Biochemist: What surface does this minibinder cover on its target, a DUF5405 family protein from Serratia?

Target: MELKIGLKYVVTSTTHDFVLNEVKTVKEGKNAGNETLSVVGYFTKLSQLVTYLIAHDIKGSDVDSISAMEAKINDLSRQIETAFLNKAA

Starting binder: MKVRYNFFGDVVVFDPDNKAASVRRAIRAFRRVSISVVRRNPGEPLETILDKMQEQSAPFLDAFFEFLKQ

Here is the predicted structure of the unmutated complex.
Amino acid sequence: MELKIGLKYVVTSTTHDFVLNEVKTVKEGKNAGNETLSVVGYFTKLSQLVTYLIAHDIKGSDVDSISAMEAKINDLSRQIETAFLNKAA
Amino acid sequence: MKVRYNFFGDVVVFDPDNKAASVRRAIRAFRRVSISVVRRNPGEPLETILDKMQEQSAPFLDAFFEFLKQ
Repeated sequence: MELKIGLKYVVTSTTHDFVLNEVKTVKEGKNAGNETLSVVGYFTKLSQLVTYLIAHDIKGSDVDSISAMEAKINDLSRQIETAFLNKAA
Repeated sequence: MKVRYNFFGDVVVFDPDNKAASVRRAIRAFRRVSISVVRRNPGEPLETILDKMQEQSAPFLDAFFEFLKQ
């Protein structure tokens, strides 16, 4: 399973878990500019993964207002919708 | 068989014959409830708001993702 949520997140799976990955860009060295996946967490249910993703993204940004938090939820929800629309097709 | 889920007064329909529409309805309902939690809890710590979002949406998302497996 590989499910892209926007440009920042990729959902993969193991035998027992869904894995939330964050896309990282290599900053230095021979492979600078390449993208890698960094594990954010392991979840037994997609519902847990989705709610954690939203919390993780909000915490990782410097949102300091209700409006900024709502904008984040709107953006992430659109990205999640697009991801599952592609999977449903 | 269609699934009708009452999500905080919003009856959301999951239709196996139209999964794309079901995805749109489900995620948009999730968005509405999430924004409502943010708006109803001004001044609360961020962690409290996020915990409420998870608590209120988890059963709905469970039902939706079980529907998508079919």

Structural biologist: Two binder helices cover a largely helical surface of hydrophobic side chains interspersed with polar and charged ones. The structures and binding outcomes are all computed, not measured.

Biochemist: The first trial is Val38Phe/Arg39Asn. Binder Val38 touches target Ile66 and Met69, and Arg39 forms a salt bridge with target Glu70. Is predicted binding tighter or looser?

Structural biologist: Much looser. Phe38 touches only Met69, and Asn39 replaces the bridge with a hydrogen bond. Added bulk and lost charge may both hurt.

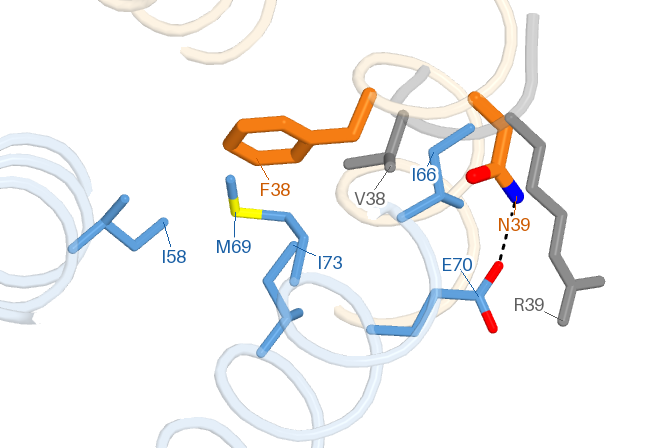
Val38Phe/Arg39Asn near target Ile66, Met69 and Glu70, with old side chains gray, new ones orange and target residues blue. Here and below, any dashes link polar atoms that lie close in one sampled model; the discussion ignores those that don't recur across predictions.

Biochemist: In Arg24His/Val38Arg, the original arginine rests on target Leu85, the valine on Ile66 and Met69. Is predicted binding poorer?

Structural biologist: Yes, much poorer. His24 hydrogen-bonds to target Glu81, which loses its bridge to binder Arg28. Arg38 keeps valine's hydrophobic partners, probably awkward company for a charge.

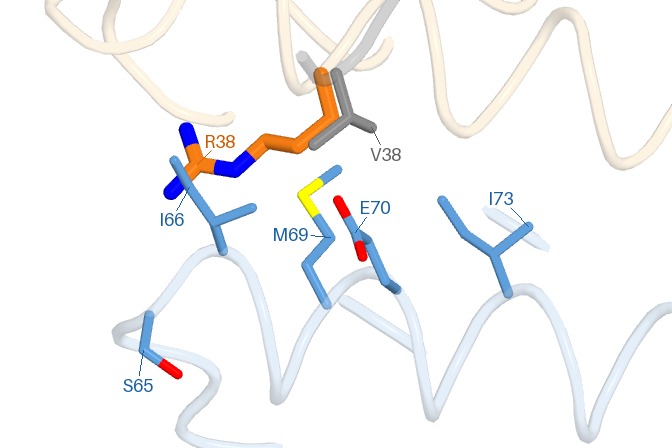
Val38Arg near target Ile66 and Met69.

Biochemist: Ile35Met/Leu50Ala replaces an isoleucine against target Glu70 and Ile73, and a leucine against Ala55 and Lys59. True or false: modelled binding weakens.

Structural biologist: True, greatly. Met35 meets target Ile73 and Asn74, while Ala50 reaches only Ala55, possibly leaving a gap.

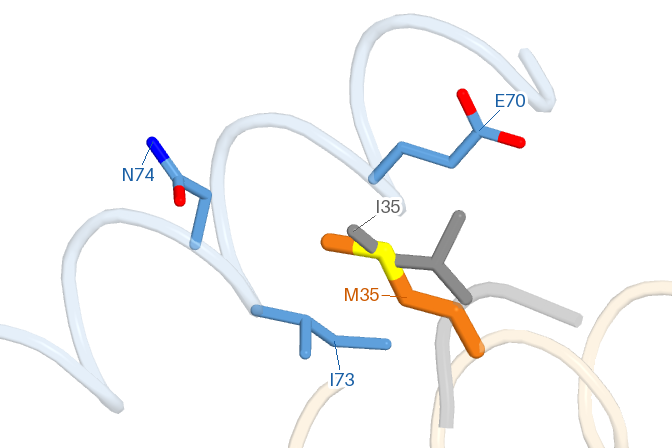
Ile35Met near target Glu70, Ile73 and Asn74.

Biochemist: What about Asp62Gln/Leu68Met? The aspartate pairs with target Lys45 and hydrogen-bonds to Ser47; the leucine grazes target Phe84. Tighter or looser?

Structural biologist: Looser, in the prediction. Met68 only brushes target Phe84 and Ala88. Neutral Gln62 keeps the hydrogen bond but loses the salt bridge, a plausible cost.

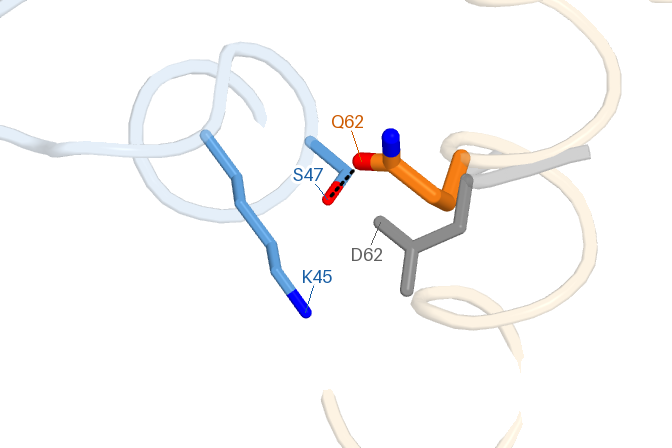
Asp62Gln near target Lys45 and Ser47.

Biochemist: In Val23Ile/Val33Ile, the first valine touches target Phe84 and Leu85, and the second has no consistent partner. Does expected affinity fall?

Structural biologist: Yes. The isoleucines behave like the valines, though binder Ile35 loses target Ile73. The contacts offer no clear explanation.

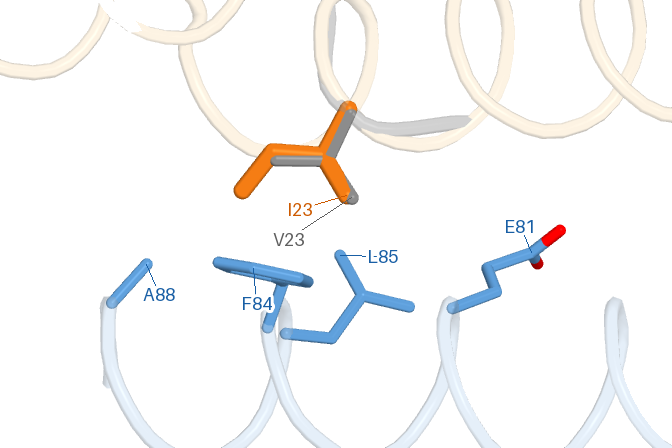
Val23Ile near target Phe84 and Leu85.

Biochemist: Phe30Tyr/Asp62Ile changes the ring against target Val50 and Ile54, and the partner of Lys45 and Ser47. True or false: predicted binding weakens.

Structural biologist: True, sharply. Tyr30 keeps only Ile54, and Ile62 merely skims Ser47. The lost bridge and a hydroxyl in hydrophobic surroundings could both contribute.

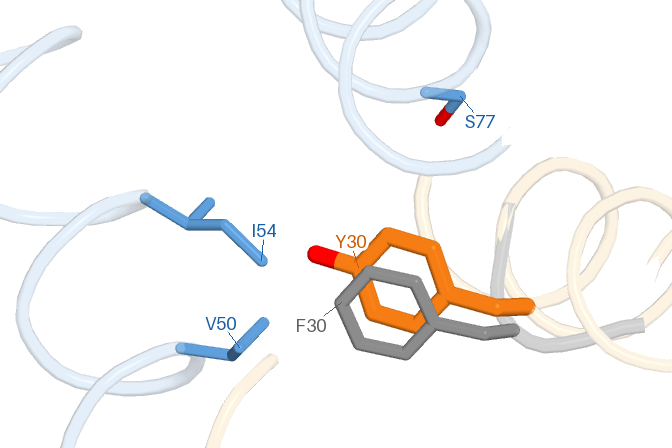
Phe30Tyr near target Val50, Ile54 and Ser77.

Biochemist: With Arg31Ser/Gln54Met, the arginine starts along target Asn74 and Ser77, the glutamine against Thr51. Tighter or looser?

Structural biologist: Looser, as modelled. Ser31 hydrogen-bonds to Asn74, and Met54 still touches Thr51. Serine may be too short to cover Ser77.

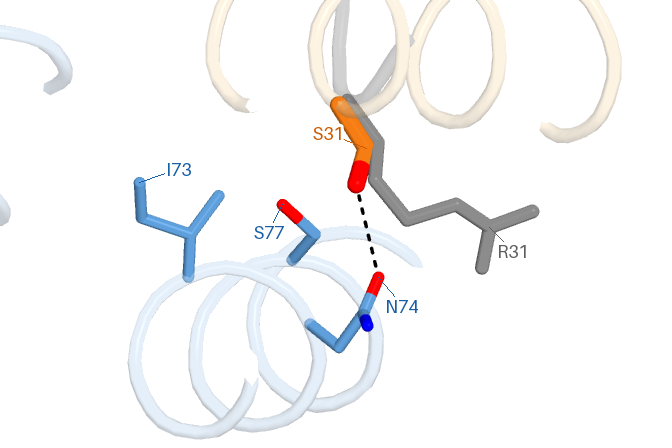
Arg31Ser near target Asn74 and Ser77.

Biochemist: Arg39Lys/Leu46Tyr replaces target Glu70's partner and a leucine against target Ile58 and Met69. Is computed binding poorer?

Structural biologist: Yes. Lys39 keeps the bridge and touches target Ile66. Tyr46 lies against target Lys59, which loses binder Glu47 and Leu50, so the ring may disturb its neighbours.

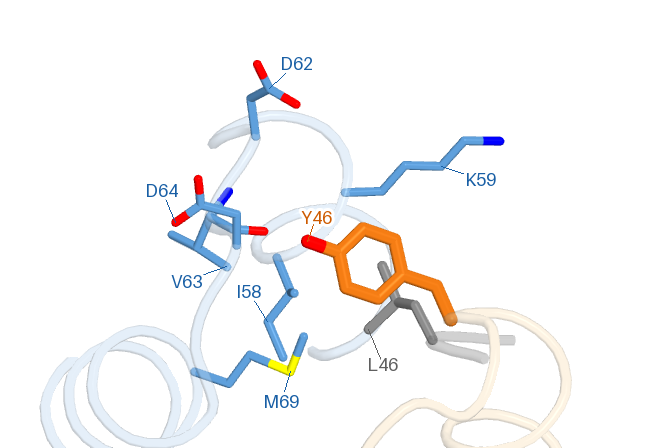
Leu46Tyr near target Ile58, Lys59 and Met69.

Biochemist: Ala20Leu/Arg31Pro replaces an alanine grazing target Leu85 and the arginine along Asn74 and Ser77. True or false: predicted binding weakens.

Structural biologist: True, severely, and no reliable binding arrangement emerges. Proline probably disrupts the first helix.

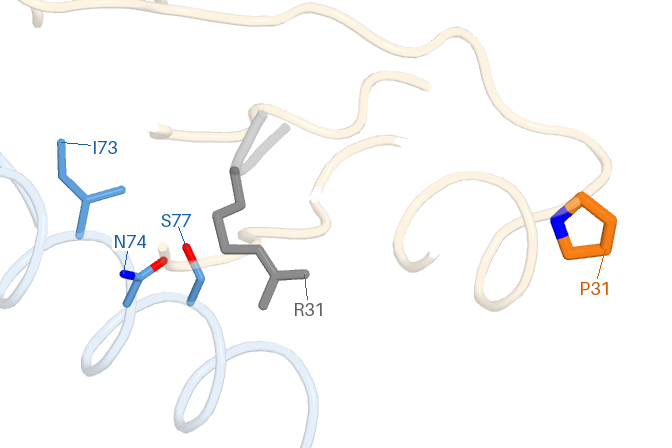
Arg31Pro, overlaid on the working design's pose, near target Asn74 and Ser77.

Biochemist: The working design is still the original. Arg31Glu/Gln54Ala changes that same arginine and the glutamine against target Thr51. Tighter or looser?

Structural biologist: Tighter, by prediction, and this becomes the working design. Glu31 covers target Asn74 and Ser77 while adding a hydrogen bond to Asn74. Ala54 retains Thr51 and favors a helix. Either change could be responsible.

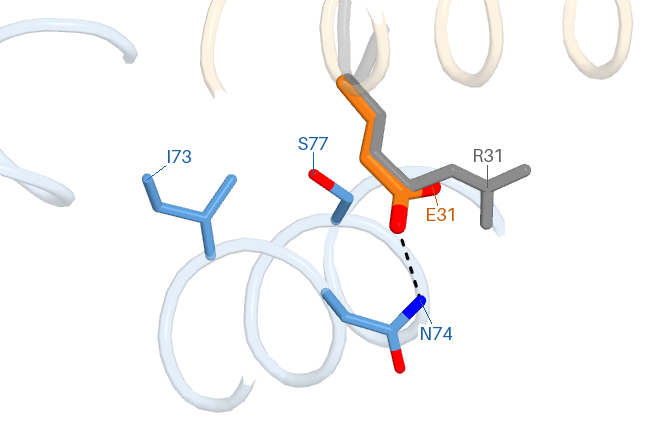
Arg31Glu near target Asn74 and Ser77.

Biochemist: Lys2Pro/Arg28Ser replaces a loop lysine without lasting target contact and the arginine bridging to target Glu81. Is predicted binding poorer?

Structural biologist: No, it is comparable, and the working design stays. Neither new residue holds the target, suggesting that this bridge is dispensable.

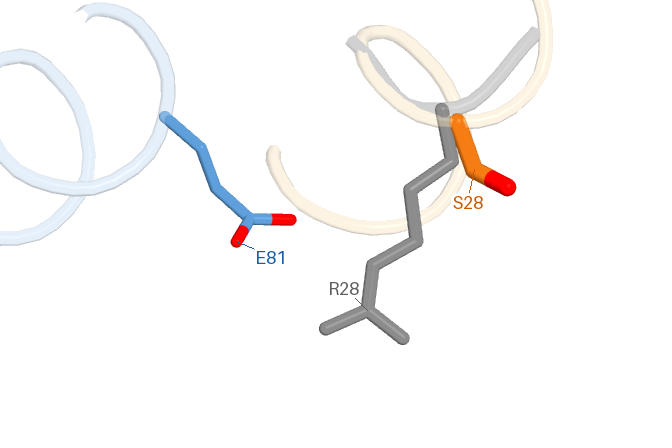
Arg28Ser near target Glu81.

Biochemist: Ile35Tyr/Asp62Pro changes the isoleucine on target Glu70 and Ile73, and the aspartate holding Lys45 and Ser47. True or false: modelled binding weakens.

Structural biologist: True, by a lot. The binder's placement is too uncertain to assign contacts. Proline removes the charge and may distort the second helix.

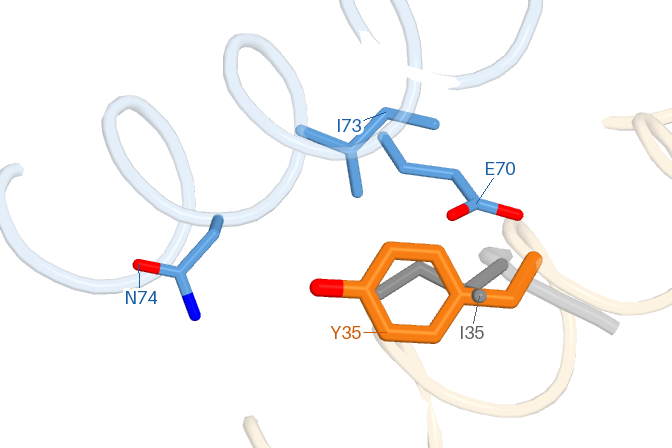
Ile35Tyr near target Glu70, Ile73 and Asn74.

Biochemist: In Glu31Tyr/Glu47Tyr, the first glutamate hydrogen-bonds to target Asn74, and the second pairs with target Lys59. Tighter or looser?

Structural biologist: Far looser, as computed. Tyr31 covers target Ile73, Asn74 and Ser77 without the hydrogen bond, and Tyr47 hardly reaches Lys59. The rings apparently cannot replace those polar interactions.

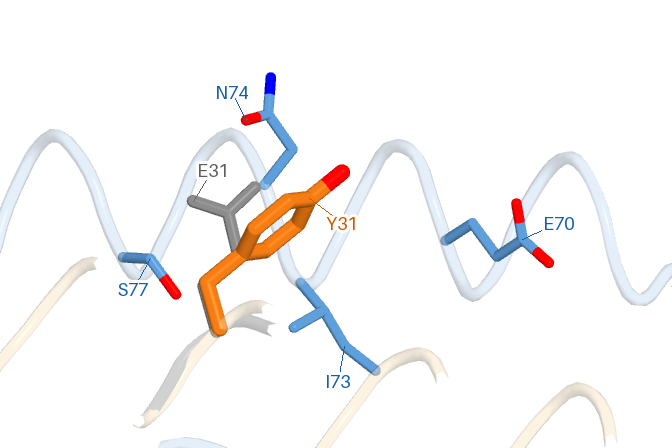
Glu31Tyr near target Ile73, Asn74 and Ser77.

Biochemist: Ser34Val/Leu46Ser replaces a serine on target Ile73 and the leucine on Ile58 and Met69. Does expected affinity fall?

Structural biologist: Yes. Val34 keeps Ile73, but Ser46 only grazes Met69, probably leaving that hydrophobic patch less well covered.

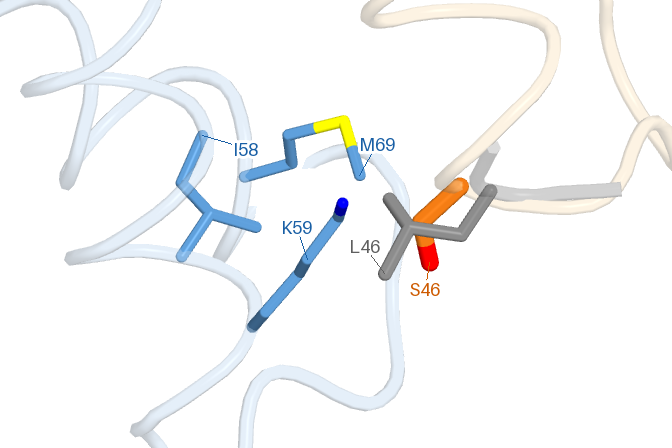
Leu46Ser near target Ile58 and Met69.

Biochemist: Arg24Phe/Arg39Ser removes one arginine now against target Glu81 and Leu85, and another bridging to Glu70. True or false: predicted binding weakens.

Structural biologist: True, markedly. Phe24 keeps only Glu81, and Ser39 scarcely meets Glu70. Losing positive charge beside two glutamates is a likely cause.

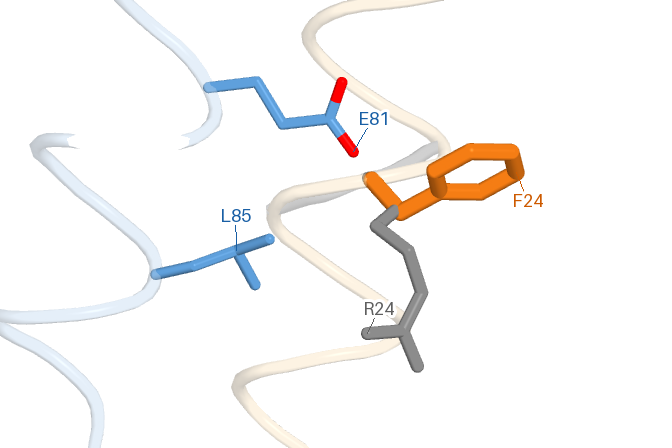
Arg24Phe near target Glu81 and Leu85.

Biochemist: In Val23Ile/Ser34Leu, the valine touches target Phe84 and Leu85, and the serine touches Ile73. Tighter or looser?

Structural biologist: Tighter, in the model, so both changes enter the working design. Each keeps its partners, while binder Leu50 gains target Ile58 and binder Leu68 gains target Phe84. Leucine plausibly covers Ile73 better than serine, but no trial isolates it.

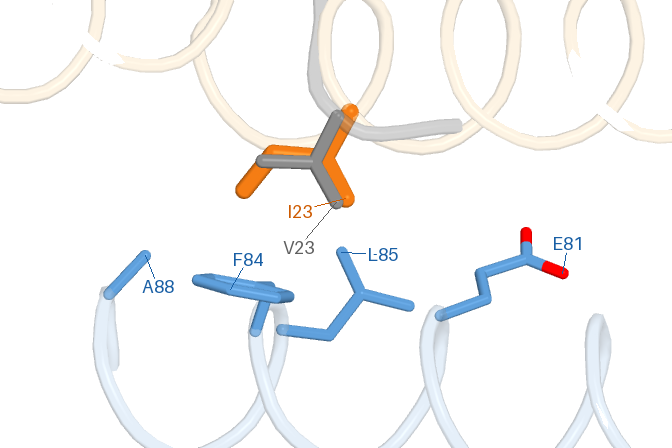
Val23Ile beside target Phe84 and Leu85.

Biochemist: Phe30Leu/Val38Ala replaces the ring on target Val50 and Ile54, and the valine on Ile66 and Met69. Is predicted binding poorer?

Structural biologist: No, it is comparable, and the working design stays. Leu30 just brushes Ile54, and Ala38 keeps only Met69. The contacts don't explain this tolerance.

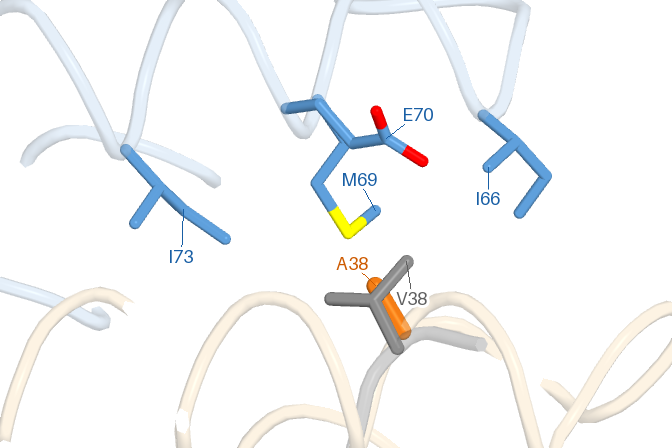
Val38Ala near target Ile66 and Met69.

Biochemist: Which design comes out best?

Structural biologist: Val23Ile/Arg31Glu/Ser34Leu/Gln54Ala, predicted to bind more tightly than the start, with a confidently modelled interface.

Final binder: MKVRYNFFGDVVVFDPDNKAASIRRAIRAFERVLISVVRRNPGEPLETILDKMAEQSAPFLDAFFEFLKQ

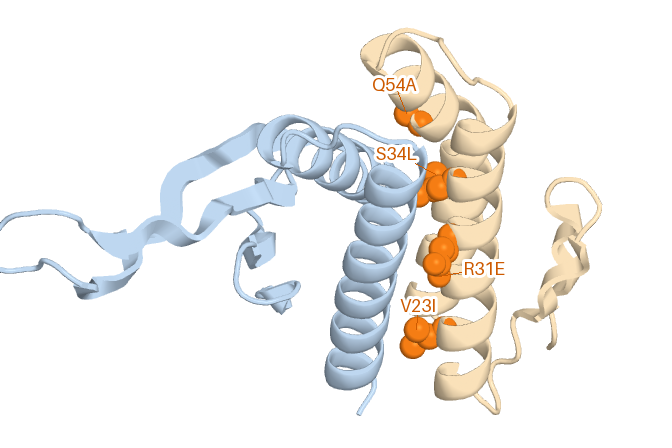
The final complex, with the target pale blue, the binder pale orange and changed side chains as orange spheres.

Biochemist: So what does this target want from a binder?

Structural biologist: The predictions favor hydrophobic side chains along both binder helices: Ile23 on target Phe84 and Leu85, Leu34 on target Ile73, and Leu46 and Leu50 around target Ile58. Binder Ile27, Met53, Leu61 and Phe65 also line the interface, but are untested.

They also favor complementary charges, with binder Arg39, Glu47 and Asp62 facing target Glu70, Lys59 and Lys45, respectively. Glu31, hydrogen-bonded to target Asn74, does well together with Ala54. The binder's Arg28 bridge looks optional, and its positions 30 and 38 tolerate shrinking together.

On the binder, they discourage helical prolines, large residues at 38, tyrosine or serine at 46, and replacing Arg24 or Ile35 with the residues tried. Since the changes come in pairs, each single-position preference remains an inference.